A binder for this site on a bacterial DUF3037 domain-containing protein has two chemical jobs: covering nonpolar side chains on helices, and pairing with polar groups on those helices and the neighboring loops. The binder here is a nanobody. All structures and binding outcomes come from a structure prediction model, and none has been measured in an assay.

Target sequence: MTYDYAVIRLVPRVDRGEFINVGVILSSSATGFLKTKIHVNEARVLAFDPKADLESMRATLNAIPLICEGGNLAGDLGKLPLRERFHWLTAPRSSSVQTSPVHSGRCRDLQLALDDVFAKMVL

Starting nanobody: QVQLQESGGGLVQAGGSLRLSCAASGSISSLDIVGWYRQAPGKLRELVAAITKRGLTQYADSVKGRFTISRDNAKNTVYLQMNSLKAEDTAVYYCNAFRFSGRRIYNYWGQGTQVTVSS

Predicted structure:
């Protein structure tokens, strides 16, 4: 199976562009798979920027799994098919929560691929 | 701009119940995700429950089976029904909401309401 993924990044100082990896979003539109795994090391974030707004960052991160589930959101996001929701999630932004560029891979088990990428890139 | 106002906090005995309300100044039907967070003294603010516009819910493991989040668009309000309260539920509870428009993410916080559970 072919999949796409992006790494979720916290960017405490958007103007500086420095980031910490905190998660992965992985998608396979052919199978209807769109899922995420997230882990934040808050001490590392605060060491980067003691003024980081962790509460707003965590709230934004907590919304990502709900966006991955889709369909249940109203407005523009609720109408998008899975592939376009992944595109929305991974679009370039000037915010404290961003993603890496999209990368592609192949696997036999999408959940295992998500777990593997998450362990390699975040843990 | 949306403003969120929490109500329904207070002092309650362990085993008791409270119902928190989050009223929005704008139409709550425009909010894509509304949730409750809580912060106990000396601890980080944590997610308690969230509900999407179409009713998908998510709960923290520590409250599953005891708390229920619901949304009433006619009353422009999101509720958190808290049953079987424990001392560890003592915290300031905050309403949080997101609205998504194009590539923009709008995030709103309420001022919080105190919940105190006595044993």
């Amino acid at each position: 199976m072919t999949y796409d993924y992006a790494v979720i990044r916290l960017v405490p100082r958007v103007d500086r562009g420095e980031f910490i990896n905190v998660g992965v979003i992985l998608s396979s539109s052919a199978t209807g798979f769109l899922k995420t795994k997230i882990h934040v090391n808050e001490a590392r974030v605060l060491a980067f920027d003691p003024k980081a707004d962790l509460e707003s960052m965590r709230a934004t991160l907590n919304a990502i799994p709900l966006i991955c589930e889709g369909g249940n959101l109203a407005g523009d996001l609720g109408k998008l098919p899975l592939r376009e929701r992944f595109h929305w999630l991974t679009a370039p932004r000037s915010s404290s929560v961003q993603t890496s560029p999209v990368h592609s891979g192949r696997c036999r088990d999408l959940q295992l691929a998500l777990d593997d990428v998450f362990a390699k890139m975040v843990l | 701009q949306v403003q969120l106002q929490e109500s329904g906090g207070g002092l309650v005995q362990a085993g008791g119940s409270l119902r928190l309300s989050c009223a929005a100044s704008g139409s709550i039907s425009s909010l894509d995700i509304v949730g409750w967070y809580r912060q106990a003294p000396g601890k980080l603010r944590e997610l308690v429950a969230a509900i999407t516009k179409r009713g998908l819910t998510q709960y923290a493991d520590s409250v599953k089976g005891r708390f229920t989040i619901s949304r009433d668009n006619a009353k422009n309000t999101v509720y958190l029904q808290m049953n079987s309260l424990k001392a560890e539920d003592t915290a300031v509870y905050y309403c949080n909401a997101f609205r998504f428009s194009g590539r923009r993410i709008y995030n709103y916080w309420g001022q919080g309401t105190q919940v105190t559970v006595s044993s």

Numbering runs sequentially along each chain and follows no antibody scheme. Target residues are always labeled as such, and all others belong to the nanobody, whose variable loops are CDR1, CDR2 and CDR3.

## Variant 1

F100→V is predicted to weaken binding greatly relative to the starting design. In CDR3, F100 rests against target I67, L77 and W88, and with valine there is no reliably placed complex. The short branched side chain probably cannot span this hydrophobic patch.

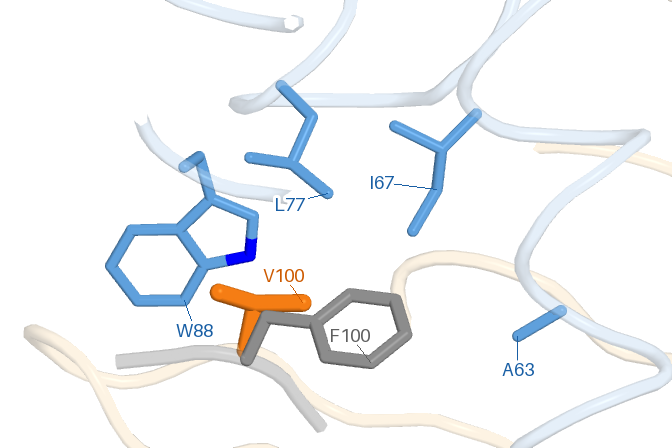
F100→V near target A63, I67, L77 and W88, with the old side chain gray, the new one orange and target residues blue. Only one of the repeated predictions is pictured each time, with dashes for its possible hydrogen bonds; only those that persist from model to model count as bonds in the text.

## Variant 2

With I105→R, predicted affinity is much lower. I105 in CDR3 lies against target W88, whereas the variant has no dependable binding position. Arginine likely spoils a nonpolar contact while bringing positive charge near target R93.

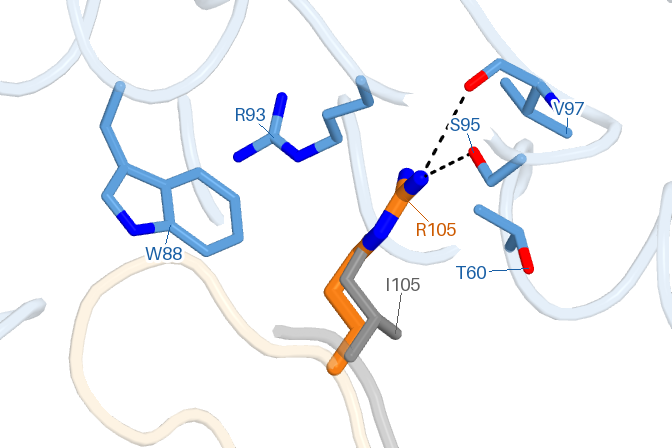
I105→R among target T60, W88, R93, S95 and V97.

## Variant 3

D32→N/R54→Y/L56→F is expected to be a far weaker binder. D32 only grazes the target, but in CDR2, R54 hydrogen-bonds to the backbone of target G71 and N72, and L56 meets target L66, E69 and N72. The variant's placement is uncertain. Two new rings may crowd this loop, though no edit is isolated.

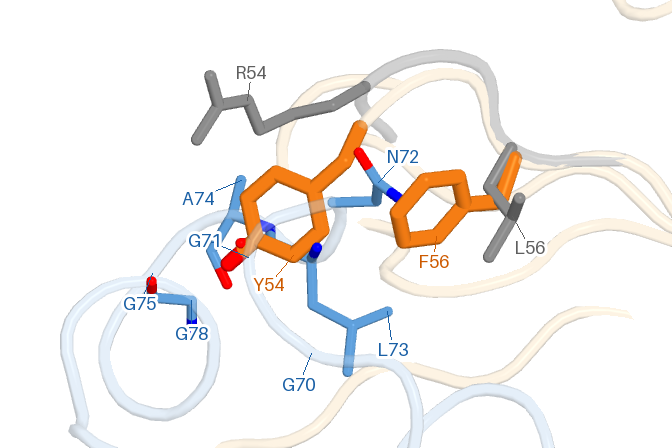
R54→Y/L56→F overlaid on the earlier pose, beside target G70 to G75.

## Variant 4

Predicted affinity is far lower for L56→P/G102→Q/R103→K. Beforehand, L56 supplies packing, and the backbones of G102 and R103 hydrogen-bond to target W88 and R93, respectively. Afterward, no convincing complex emerges. Adding proline and removing glycine both restrict backbone shape, so either could distort a binding loop.

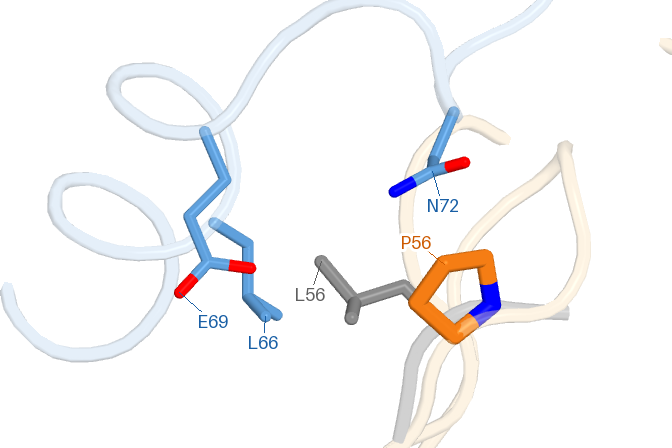
L56→P overlaid on the earlier pose, near target L66, E69 and N72.

## Variant 5

D32→E/Q58→L/N107→Q is expected to be a much stronger binder and becomes the best design so far. N107 in CDR3 hydrogen-bonds to target S56. Glutamine, one carbon longer, lies against that serine and hydrogen-bonds to both its backbone and target T60. I105 also gains contact with target R93, while positions 32 and 58 remain peripheral. Glutamine's reach is a plausible explanation, but the three effects cannot be separated.

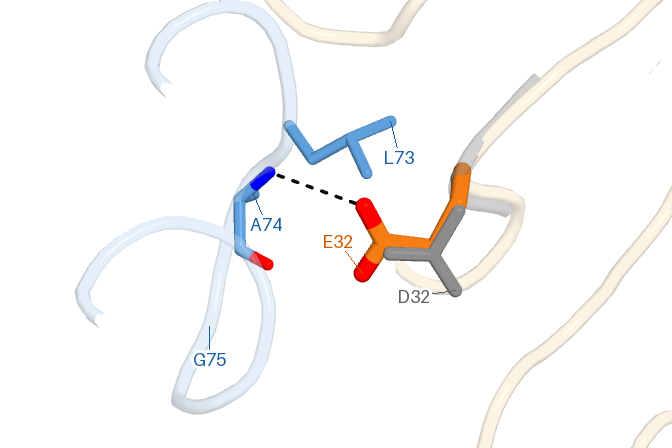
D32→E beside target L73, A74 and G75.

## Variant 6

Added to this new design, I33→Y/R54→S/F98→N is predicted to weaken binding sharply. I33 covers target A63 and L66, F98 covers target A59, T60 and A63, and R54 follows the target loop from G71 to A74. The variant cannot be placed reliably, perhaps because the nonpolar cover over the helix is disrupted.

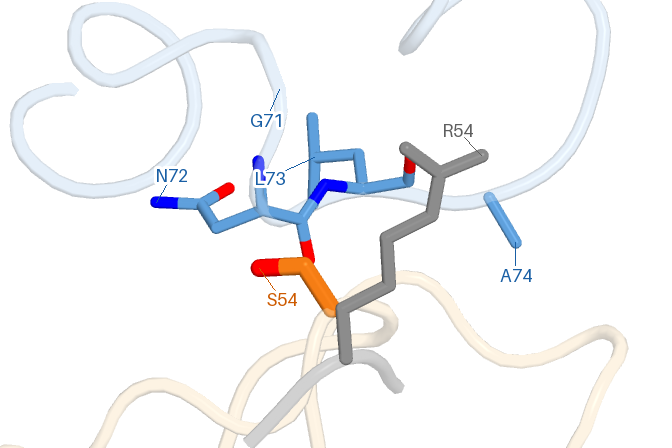
R54→S overlaid on the earlier pose, along target G71 to A74.

## Variant 7

I33→L/L56→Y/I105→V has much lower predicted affinity. The original residues meet target A63 and L66 (I33), L66 and E69 (L56), and W88 and R93 (I105). No trustworthy arrangement replaces these contacts. The new side chains remain largely hydrophobic, which suggests that shape matters too.

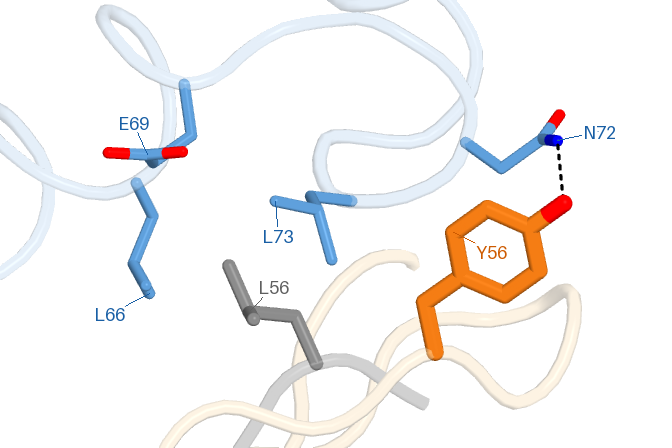
L56→Y near target L66, E69, N72 and L73.

## Variant 8

K53→S is predicted to strengthen binding and is carried forward. The CDR2 lysine merely brushes target A74, whereas serine hydrogen-bonds to its backbone. E32 also gains packing against target L73 and a hydrogen bond to the backbone of target G75. A small polar residue probably lets both binder loops settle against this exposed backbone.

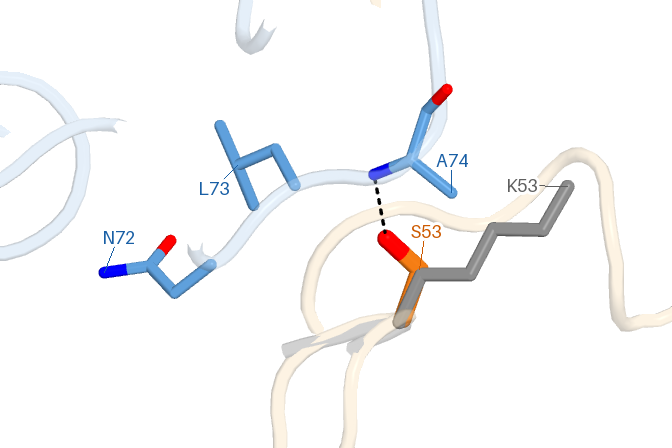
K53→S beside target N72, L73 and A74.

## Variant 9

T52→W/S53→N/F100→I is expected to be a much weaker binder than the best design so far. T52 nestles against target L66, N72 and L73, S53 bonds to target A74, and F100 covers the hydrophobic patch. The variant's position is unresolved. Crowding in CDR2 and loss of the CDR3 ring could both contribute.

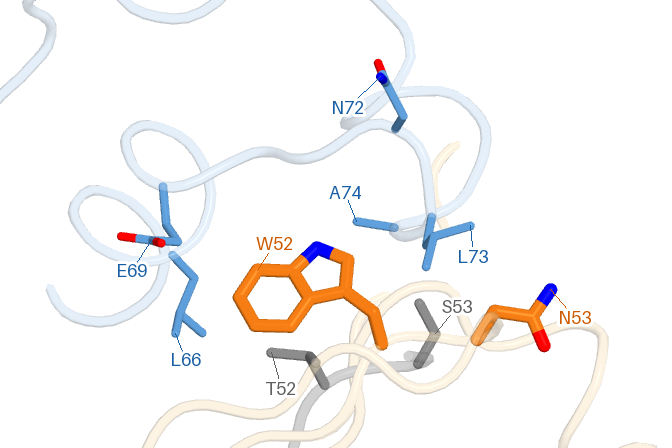
T52→W/S53→N near target L66, E69 and N72 to A74.

## Variant 10

For T52→Y alone, predicted affinity is far lower. Threonine packs closely and hydrogen-bonds to the backbone of target N72. With tyrosine, the nanobody sits differently, and Y52 meets target L80, E84, H87 and W88, hydrogen-bonding to the histidine. The ring probably cannot fit the original space, so these new contacts signal displacement.

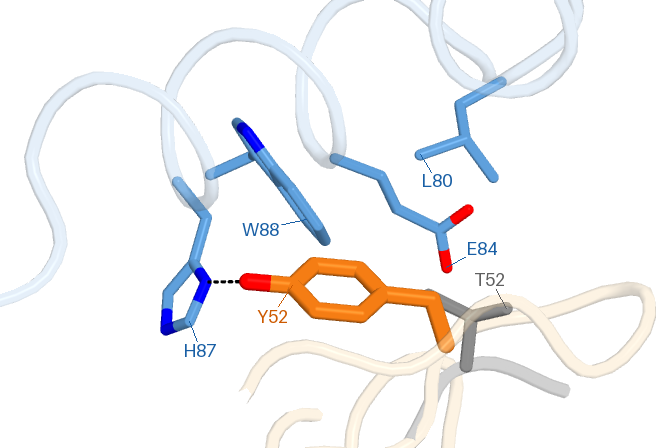
T52→Y near target L80, E84, H87 and W88, with the old binder overlaid on the new pose.

## Variant 11

S53→I/F98→Y/R103→F is predicted to weaken binding severely. The replaced residues contact the target at A74, the helix around T60, and A91 and R93, respectively. No clear complex is modelled afterward. Losing serine's hydroxyl or forcing a new one against the helix might be responsible, as might the ring at 103.

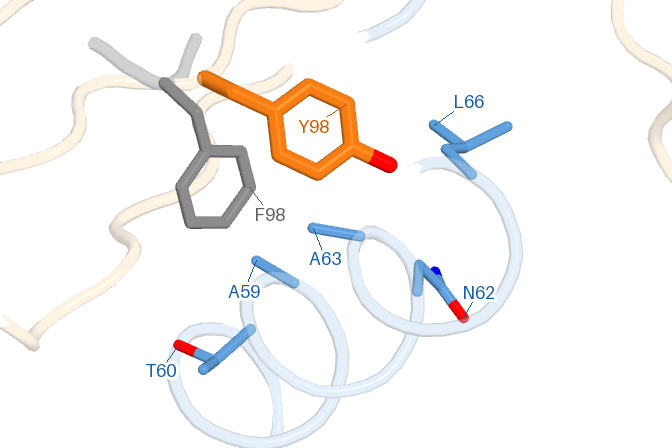
F98→Y beside target A59, T60, N62, A63 and L66.

## Variant 12

F100→E is expected to be a far weaker binder. The ring's contacts with target I67, L77 and W88 give way to an uncertain placement. Burying a carboxylate is costly, and together with the valine result this suggests that the patch needs both bulk and nonpolar character.

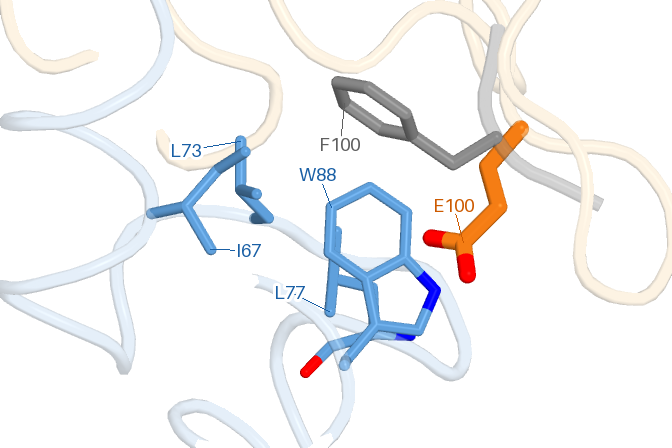
F100→E overlaid on the earlier pose, among target I67, L73, L77 and W88.

## Variant 13

Predicted affinity is lower with F98→M. Methionine keeps the contacts with target A59 and A63 but loses target T60, and I105 loses target R93. A flexible hydrophobic chain seems to replace only part of the ring's broad surface.

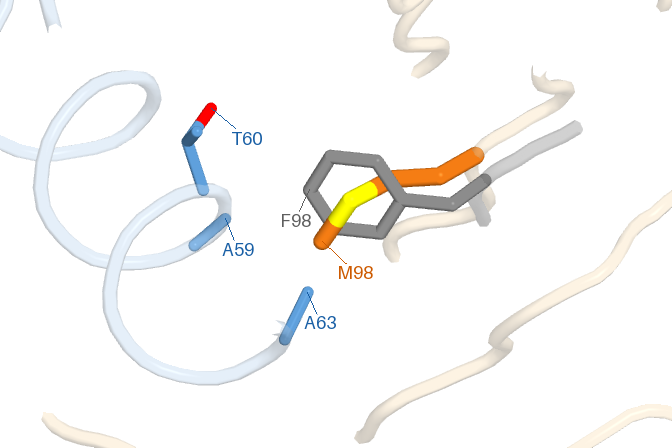
F98→M beside target A59, T60 and A63.

## Variant 14

E32→L/T52→R/F98→N is predicted to weaken binding greatly. E32 and T52 both hydrogen-bond to the target loop's backbone, while F98 covers the helix. The variant lacks a credible binding position. Leucine's side chain cannot hydrogen-bond, arginine is bulky and asparagine is polar, so any of them may contribute.

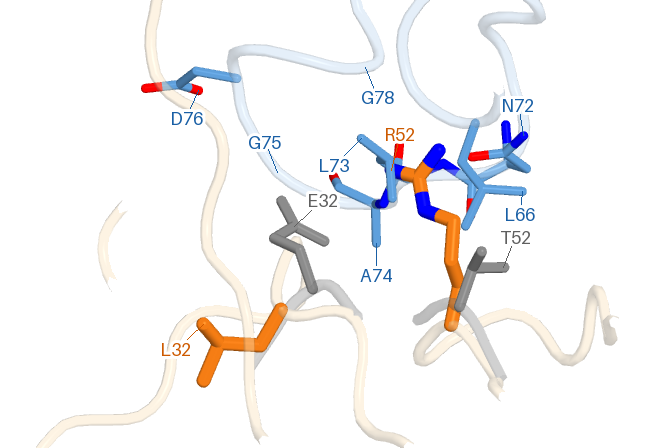
E32→L/T52→R overlaid on the earlier pose, near target L66 and N72 to D76.

## Variant 15

With E32→S/V34→M/Q107→E, predicted affinity is much lower. E32 bonds to the backbone of target A74 and G75, Q107 bonds to target S56 and T60, and V34 has no lasting target contact. The new complex is poorly defined. Glutamate lacks glutamine's side-chain hydrogen-bond donor, which may matter, but the contacts cannot explain any effect at 34.

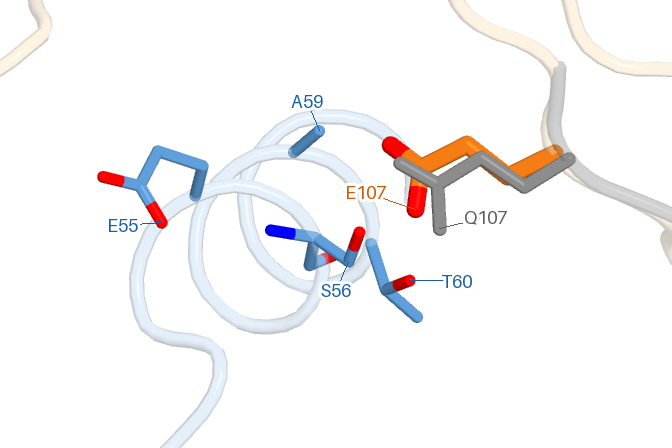
Q107→E overlaid on the earlier pose, near target E55, S56, A59 and T60.

## Variant 16

Q107→Y is expected to be a much weaker binder. Tyrosine still touches target S56, but the hydrogen bonds to that residue's backbone and to target T60 disappear. This single edit suggests that well-placed polar groups count for more here than bulk.

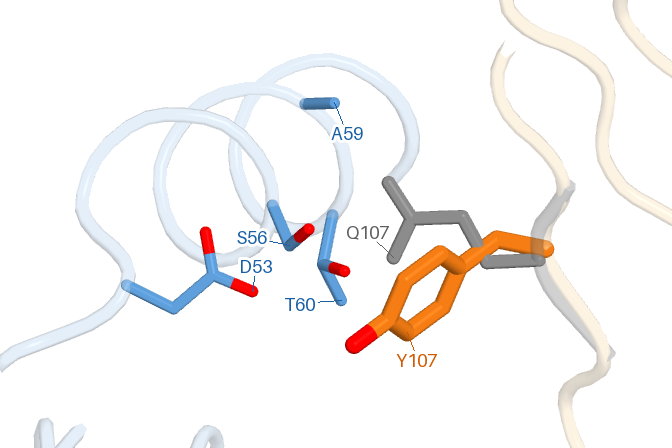
Q107→Y beside target D53, S56, A59 and T60.

## Variant 17

L56→I/G102→S/R103→T leaves predicted affinity about the same and is not kept. Position 56 still touches target N72, and the backbone bonds from 102 and 103 to target W88 and R93 persist, probably explaining the tolerance. Position 103 loses target A91, while L58 gains target L66, F100 gains target L73, and the S101 backbone bonds to target W88.

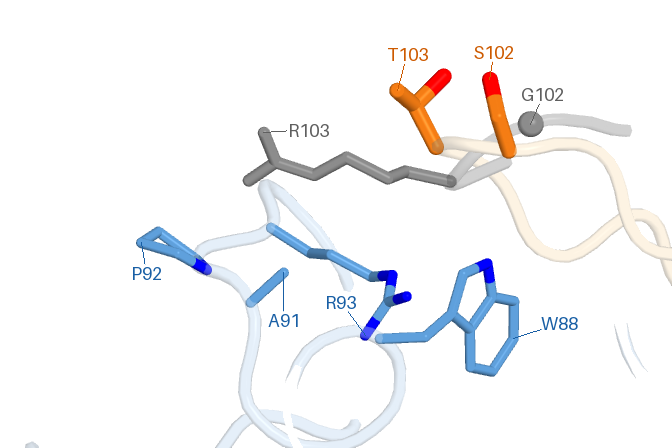
G102→S/R103→T near target W88, A91, P92 and R93.

## Variant 18

I33→R/F98→Q/R104→K is predicted to weaken binding sharply. I33 and F98 cover a largely nonpolar surface around target A63, while R104 only skims target W88. The variant has no well-defined position. Charged and polar groups probably suit that surface poorly, although the edits are not separated.

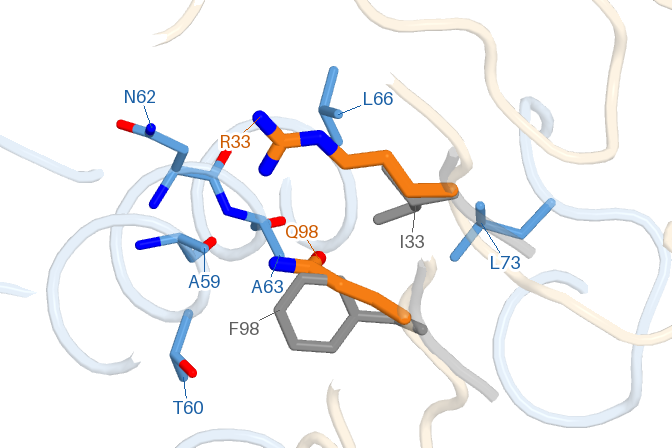
I33→R/F98→Q overlaid on the earlier pose, near target A59, T60, A63, L66 and L73.

## What the target wants

The best design overall is variant 8, which carries D32→E/K53→S/Q58→L/N107→Q and is expected to be a much stronger binder than the start.

Final sequence: QVQLQESGGGLVQAGGSLRLSCAASGSISSLEIVGWYRQAPGKLRELVAAITSRGLTLYADSVKGRFTISRDNAKNTVYLQMNSLKAEDTAVYYCNAFRFSGRRIYQYWGQGTQVTVSS

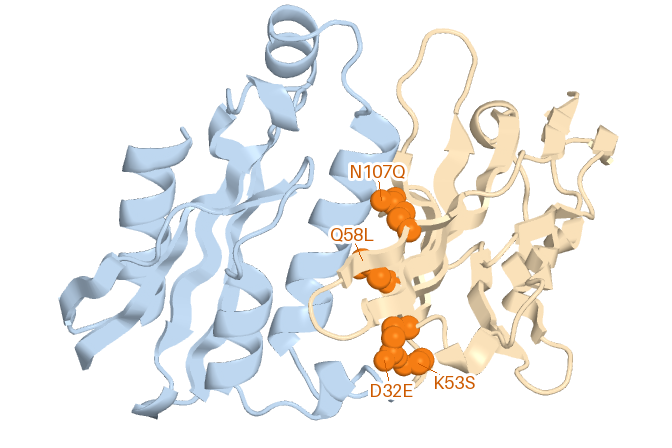
The final complex, with the target pale blue, the binder pale orange and side chains that differ from the start as orange spheres.

The predictions favor a hydrophobic center: phenylalanine at 100 against target I67, L77 and W88, phenylalanine at 98 across target A59, T60 and A63, and isoleucine at 105 against target W88. I33 adds nonpolar cover, though it is never edited alone. Framework residues Y37, L44, R45 and W109 also contact the helices, but their preferences are untested.

Around this center, the predictions favor polar side chains of suitable length. Small T52 and S53, along with E32, hydrogen-bond to the target backbone between N72 and G75, and Q107 reaches target S56 and T60. Positions 56, 102 and 103 tolerate at least one combined replacement that preserves the backbone bonds.

The predictions argue against charge at 100 or 105, giving up the ring at 98 or 100, a bulky residue at 52, and losing the hydrogen bonds at 107.